# Reshaping a nanobody against a glucose-specific EIIA protein

The target is the PTS system glucose-specific EIIA component from Borreliella burgdorferi.

Target sequence: MGFLDFFKKTATLDLIAPISGKVMSIDKVPDEAFAEKIVGDGIAILPTSNELLAPCDGKIGKIFKTNHAFSLETKEGVEIFVHFGINTLNLNGKGFTRVAEEGINVKQGEVIIRLDLEYLKEHSESVITPVVIANSDEVSSIEYSFGRLENDSEYILSSSTVLTEEIRHKISQTKPVIAGKDLVLRVKK

Starting nanobody (VHH), numbered sequentially along the chain: DVQLVESGGGLVQAGGSLRLSCAASGFDFSSSKLYWGRQAPGKGREWVSFITSSDSRTAYASSVKGRFTISRDNAKNTLYLQMNNLKPEDTALYYCAKFDFSDIGLAIASWGQGTQVTVSS

Predicted complex (target, then binder):
């Protein structure tokens, strides 16, 4: 690993899907705090799997007492927030099992929360899962990865891209991402 | 601890203007994300406008965009909402709040007593 490769790794942070499913633009989340990027900037996933994984290496800050959401802080100071579903705190922890603990260091792909997706689909207002950079105004750039197109290329957009109807159509055509494997966000501090 | 005191509400005719103020204390104001919310009679709470710590980004609910302007004065630890071209549907109790990502997904508990805005037709 050369000196320049070392700097490239420390300049760019890759976030890997914390849950499998269809990646959607954040403005499709049926909650204005997420959709208007008040919480942060990122994407959402319509889930197909039963675990929330760490999207990158970091330290767990908060796991909400109802176990539906967690925060992760990287050594670079990027704050990541993963929130399963919308209004899911109202389930009082039903359908969620905490696996990790607050304050510990985790590696990308480690299980943080286990969940019962079928139960949550039946009892939640929405299962769409925001994955956001909570301190997005403190990073220099964010890129979204919406998954792979039919030709197997990653469909990656800058957060500054205006989402036209043509772009939204391409997003709708992408393949679901696989938790622990597929890129969903790229951040430069 | 955290205190947020809203003022500047009142009765105003449709088409009129009001400026709300929010005096803040007990936290690092200049480094905080802040917002205004409101609650109309018989309705749930809704957000109105948001401002980042660096004043680099603001956001508005679609119902108020173009009519309301959020701003902050870090020297006075005060958040403002300029409300122009007011409509009867803007009638509500208005709250300011510190946005903390650790409280996301909960009913926002740090709303103060609020300031009443009543817009007559």

All structures and binding effects here are model predictions, and experiments might show something different.

## The binder's CDR2 and CDR3 loops

Round 1 pairs Ser53Pro in CDR2 with Leu106Pro in CDR3. Per the model, binding moves neither up nor down relative to the starting design, which remains the incumbent, the best design so far. Proline restricts a loop's backbone, but neither design has a reliable placement on the target, so contacts cannot explain the result.

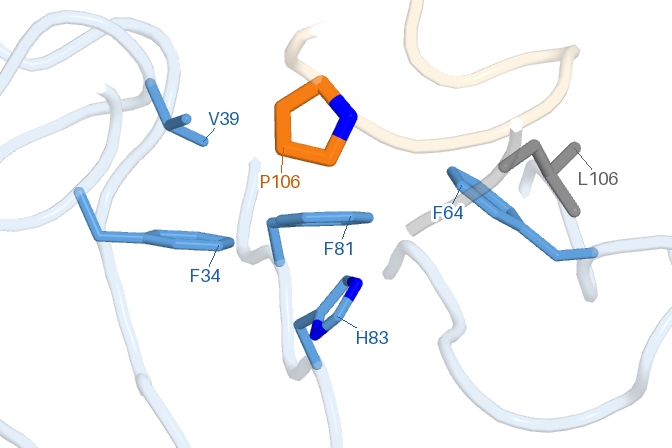
Binder Leu106Pro is overlaid near target Phe34, Phe64 and Phe81, with the old side chain gray, the new one orange and target residues blue. Throughout, dashed lines are the polar contacts of just the one model drawn; only those that persist from model to model count as bonds in the text.

Round 2 tries Ser102Thr in CDR3, and the variant's predicted binding parallels the incumbent's. Threonine keeps the hydroxyl and adds a methyl group, but the binder's placement remains uncertain, and serine stays.

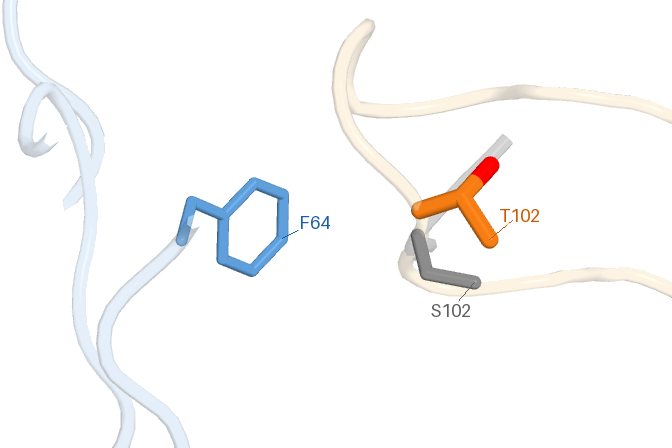
Binder Ser102Thr is overlaid beside target Phe64.

Round 3 builds Ser102Trp from the incumbent, and the modelled binder is neither stronger nor weaker. A pose does emerge, with Trp102 resting against target Gly61, Lys62 and Ser71 and its backbone hydrogen-bonding to that lysine. Plausible contacts need not bring a gain, and the mutation is dropped.

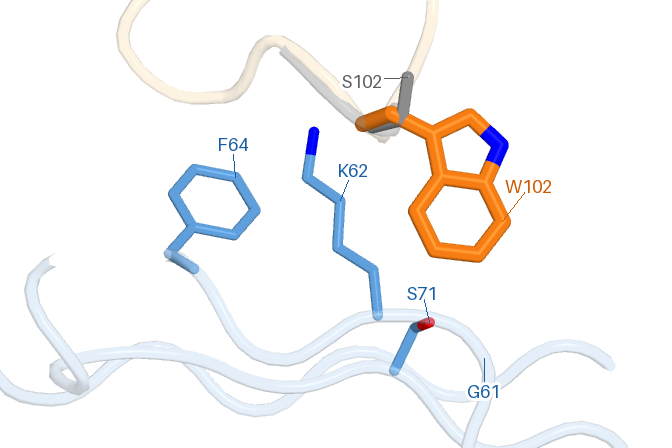
Binder Ser102Trp appears with target Gly61, Lys62, Phe64 and Ser71.

In round 4, with Phe50Val present in CDR2, the binder's hold is expected to loosen. Losing the large aromatic surface may be the cost, though neither design docks clearly enough to confirm this. Phe50 stays.

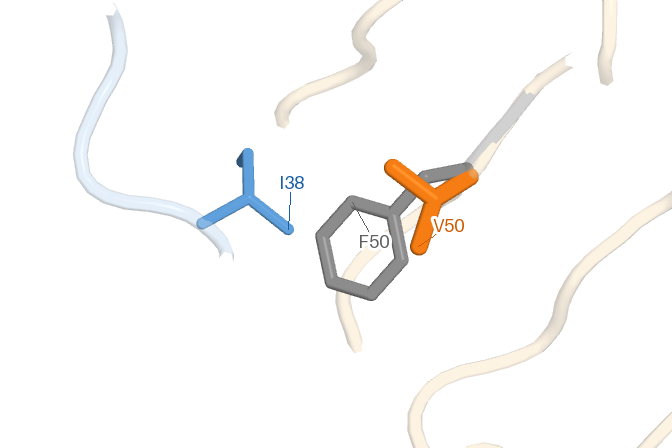
Binder Phe50Val is overlaid beside target Ile38.

When round 5 introduces Ala59Tyr into CDR2, computed binding stays about the same. No dependable pose shows what the much larger side chain does, and alanine is retained.

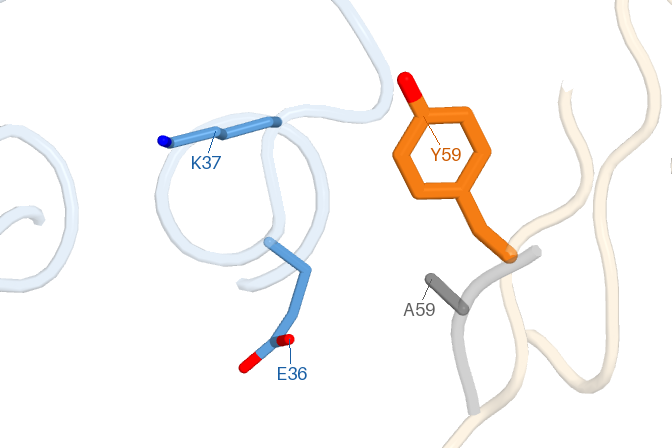
Binder Ala59Tyr appears with target Glu36 and Lys37.

Round 6 makes Ile104Val in CDR3, and modelled binding neither rises nor falls. Val104 settles against target Phe34, Phe64, Phe81 and His83, a largely nonpolar patch suited to an aliphatic side chain. The incumbent offers no trustworthy pose for comparison and keeps its isoleucine.

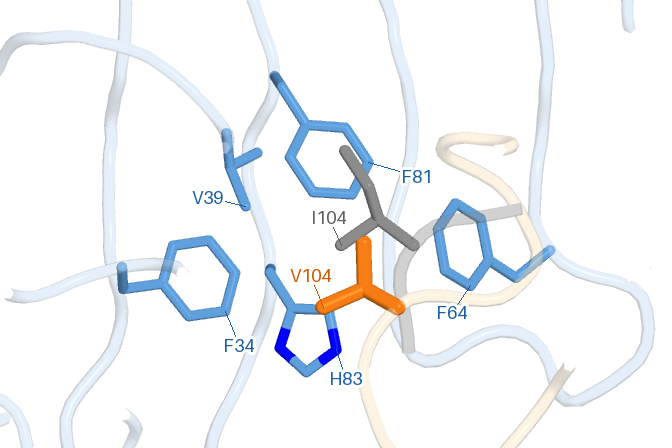
Binder Ile104Val is shown among target Phe34, Val39, Phe64, Phe81 and His83.

Round 7 combines Ser54Thr in CDR2 with Leu106Pro, and predicted binding matches the incumbent's. Placement is uncertain before and after, leaving no contacts to interpret. Neither mutation is adopted.

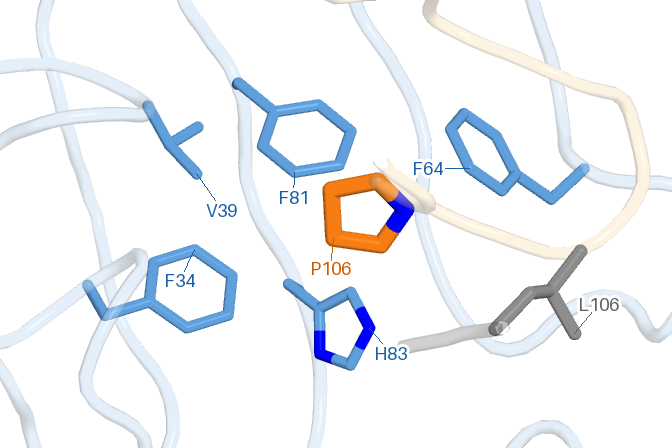
Binder Leu106Pro is overlaid near target Phe34, Val39, Phe64, Phe81 and His83.

## Around the target's Lys37 and His83

Round 8 builds Arg57His in CDR2 and Gly105Glu in CDR3 into the incumbent, and the variant is predicted to be the stronger binder. Where there was no clear pose, His57 now hydrogen-bonds to the backbone of target Glu36 and leans against target Lys37. Binder Glu105 touches and hydrogen-bonds to target His83, using a side chain that glycine lacks. These polar contacts may help fix both loops in place, but neither mutation can be credited alone. The pair carries forward in the new incumbent.

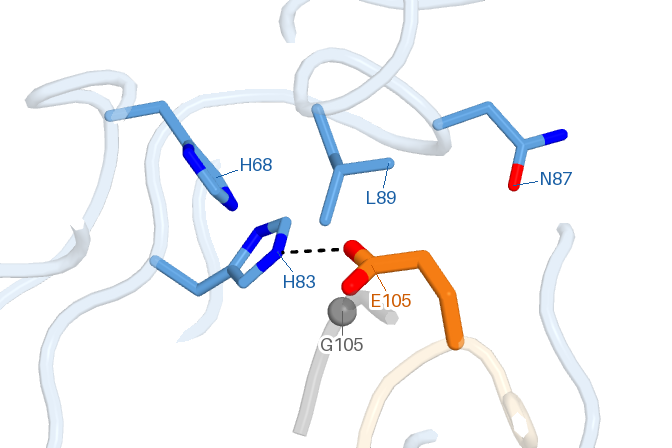
Binder Gly105Glu appears with target His68, His83, Asn87 and Leu89.

Round 9 returns to Ile104Val, and with it present, the modelled hold is unchanged. Ile104 contacts target Phe34, Val39, Phe64 and Phe81, and the shorter valine loses Phe64 from that set. Meanwhile, the backbone of binder Ser54 gains a hydrogen bond to target Asp137. The changes may offset each other, and the incumbent stands.

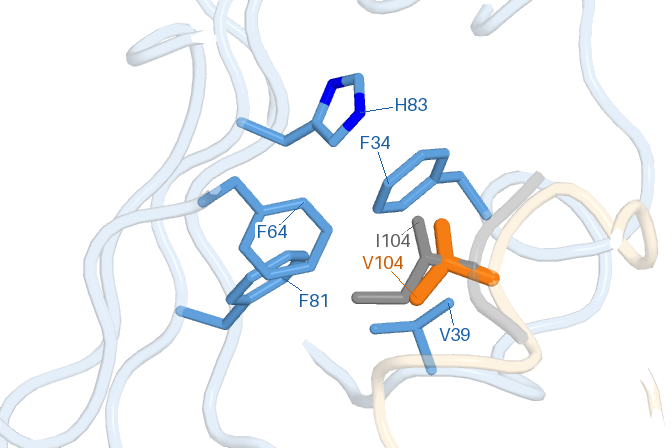
Binder Ile104Val is drawn with target Phe34, Val39, Phe64, Phe81 and His83.

When round 10 introduces Thr52His in CDR2 and Glu105Asn in CDR3, predicted binding stays about level. Thr52 only grazes target Asp137, whereas His52 lies against it and hydrogen-bonds both to it and to the backbone of target Lys37. Binder Ser54 and His57 also gain contact with that aspartate, and binder Ile104 reaches target His83.

However, Asn105 loses the glutamate's hydrogen bond to target His83 and finds no lasting partner. Binder Lys33 and Phe99 let go of target Ile38, and binder Phe101 leaves target Ser71. Gains in one place seem to be paid for elsewhere, and neither mutation is kept.

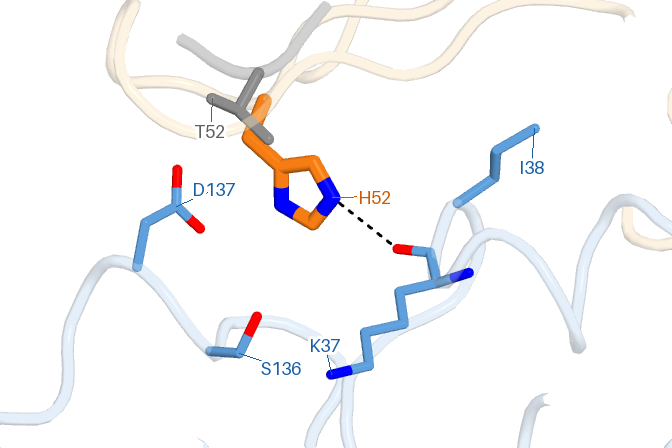
Binder Thr52His appears with target Lys37, Ile38, Ser136 and Asp137.

## The target's loop backbone and Lys62 strand

Round 11 makes Lys33Trp in CDR1, and per the model, binding moves sharply downward. Lys33 hydrogen-bonds to the backbone of target Ile38, Val39 and Ala134, all in loops. Its flexible chain ends in an ammonium group that can serve several carbonyl oxygens at once, which a rigid indole probably cannot imitate. The variant has no reliable pose, and lysine stays.

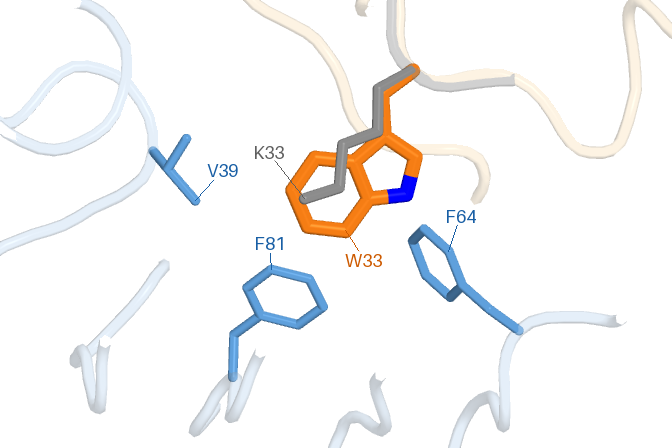
Binder Lys33Trp is overlaid near target Val39, Phe64 and Phe81.

Round 12 revisits Ser102Thr, and the variant slightly outperforms the incumbent in predicted binding. Ser102 has no persistent partner, while Thr102 rests against Lys62 on a target strand, perhaps through its added methyl group. The mutation is kept. It makes no clear difference in round 2, which suggests that its value depends on the surrounding interface.

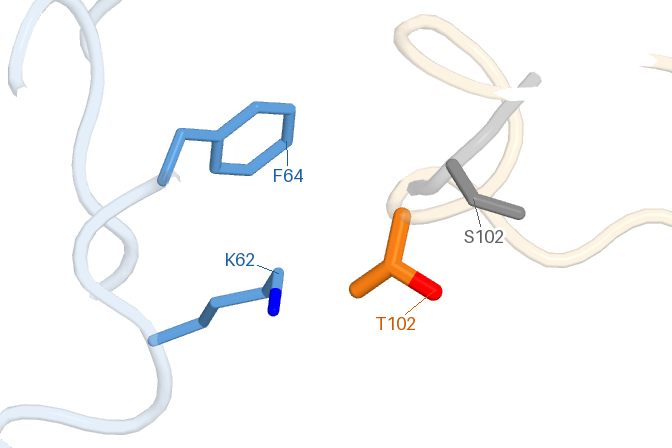
Binder Ser102Thr appears with target Lys62 and Phe64.

## Around the target's Asp137 and Ile38

Round 13 builds Thr52Tyr and Ser54His into the incumbent's CDR2, and the variant is computed to be the weaker binder. Beforehand, Thr52 sits against target Asp137 and Ser54 just brushes it. Afterward, the binder's placement is uncertain. Two rings together may crowd this spot, although histidine at binder position 52 is tolerated in round 10. Both mutations are discarded.

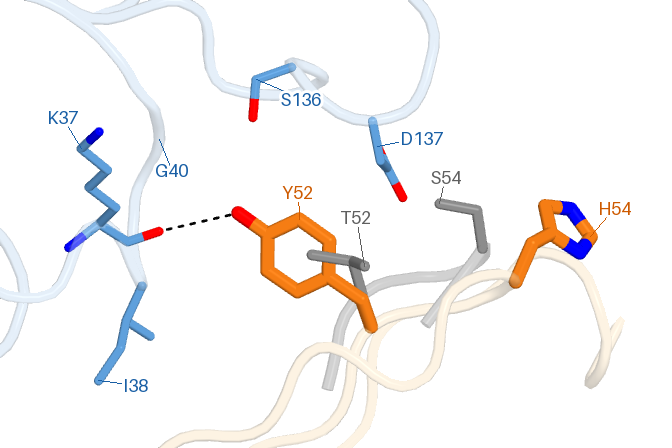
Binder Thr52Tyr and Ser54His appear with target Lys37, Ile38, Gly40, Ser136 and Asp137.

In round 14, with Phe99Leu present in CDR3, the binder's hold is predicted to loosen greatly. Phe99 covers target Ile38 and Val39, while the leucine variant has no dependable pose. Leucine is also hydrophobic, so the ring's reach and flat shape probably matter. Phe99 is retained.

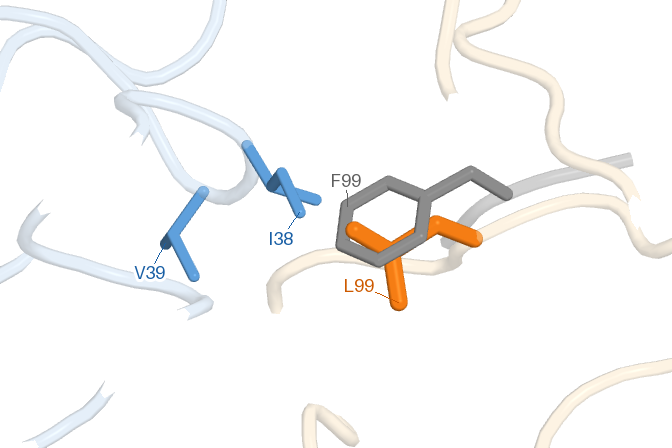
Binder Phe99Leu is shown beside target Ile38 and Val39.

When round 15 introduces Thr52Ser and Ser54Thr into CDR2, modelled binding improves greatly. Where Thr52 simply rests against target Asp137, Ser52 hydrogen-bonds to it. Where Ser54 hardly reaches that aspartate, Thr54 sits against it and hydrogen-bonds through both backbone and side chain. Small hydroxyl groups and backbone amides suit a carboxylate, and this arrangement seems to aim them well.

Both mutations join the incumbent. Their contributions cannot be separated, since the earlier test of Ser54Thr includes Leu106Pro and uses a different background.

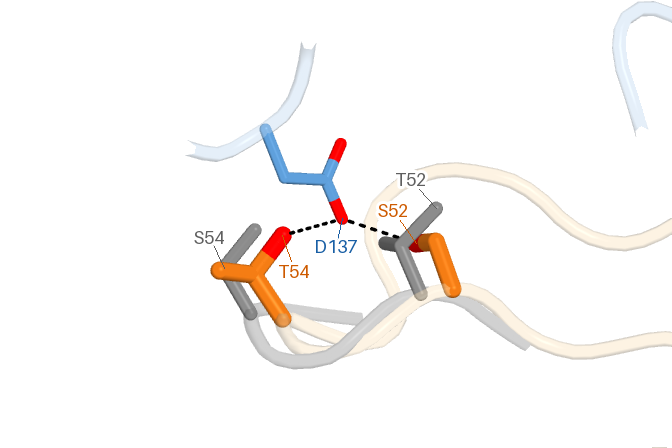
Binder Thr52Ser and Ser54Thr are shown with target Asp137.

## The target's aromatic patch and Val39 loop

Round 16 makes Ile104Leu in CDR3, and per the model, binding moves upward. Ile104 contacts target Phe34, Phe64, Phe81 and His83, whereas Leu104 meets target Val39, Phe64 and Phe81. Next door, binder Glu105 gains a salt bridge to target Lys62, contact with target Phe64 and a hydrogen bond to the backbone of target Lys65. Binder Ala59 loses touch with target Ile38.

Leucine is the same size as isoleucine but branches farther from the backbone, so the benefit may come from letting CDR3 settle differently. This variant becomes the incumbent.

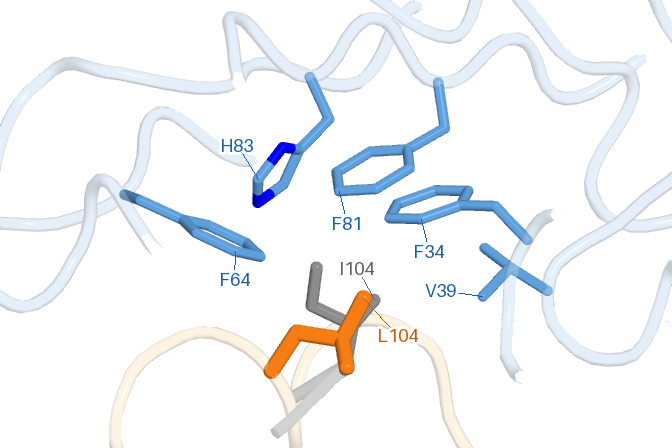
Binder Ile104Leu is shown among target Phe34, Val39, Phe64, Phe81 and His83.

Round 17 tries Lys33Met in CDR1, and the variant's predicted binding falls far short of the incumbent's. Methionine is similarly slender but cannot donate lysine's hydrogen bonds to the backbone of target Ile38, Val39 and Ala134, and no clear pose remains. Taken with the tryptophan result, this points to the lost ammonium group more than to bulk. Lys33 stays.

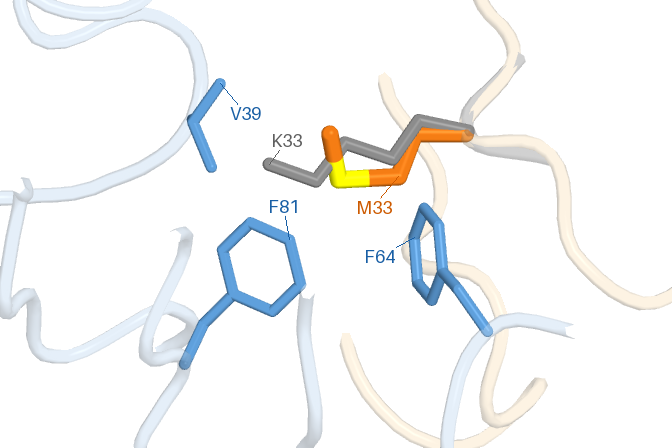
Binder Lys33Met is overlaid near target Val39, Phe64 and Phe81.

## The whole interface

The best design overall is the incumbent from round 16, carrying Thr52Ser, Ser54Thr, Arg57His, Ser102Thr, Ile104Leu and Gly105Glu. It is predicted to bind far better than the starting design, and its interface is modelled with confidence.

Final sequence: DVQLVESGGGLVQAGGSLRLSCAASGFDFSSSKLYWGRQAPGKGREWVSFISSTDSHTAYASSVKGRFTISRDNAKNTLYLQMNNLKPEDTALYYCAKFDFTDLELAIASWGQGTQVTVSS

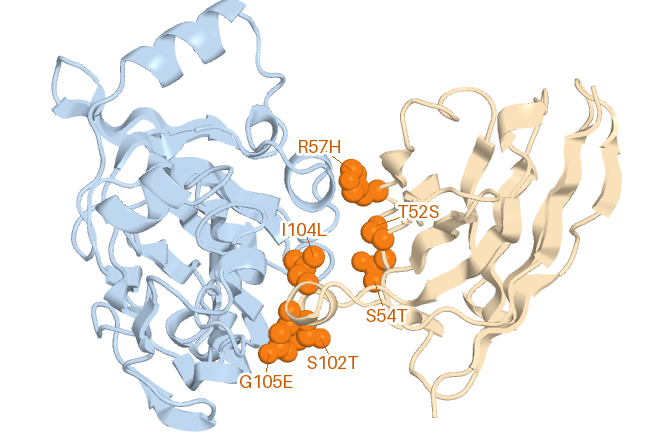
The final complex shows the target in pale blue and the binder in pale orange, with side chains that differ from the start as orange spheres.

The predictions favor a binder with lysine at position 33 to bond with the target's loop backbone, and phenylalanine at 99 to cover target Ile38 and Val39. Binder Phe50 also lies against target Ile38 and is preferred to valine. At binder position 104, leucine suits target Val39, Phe64 and Phe81 better than isoleucine, while valine offers no gain. The binder's framework Trp47 meets target Glu32 and Ile38, and its Phe101 meets target Ser71, Glu79, Phe81 and Ala134, though neither position is tested by mutation.

Around this core, the predictions favor small hydrogen-bond donors facing target Asp137, supplied by binder Ser52, Ser53 and Thr54. Binder His57 and Glu105 are favored as a pair, ending up at the backbone of target Glu36 and the charge of target Lys62, respectively. Binder Thr102 adds a slight advantage. The changes to avoid in the binder are removing the ammonium group at 33, trading the rings at 50 or 99 for smaller aliphatic side chains, and placing bulky rings at 52 and 54 together.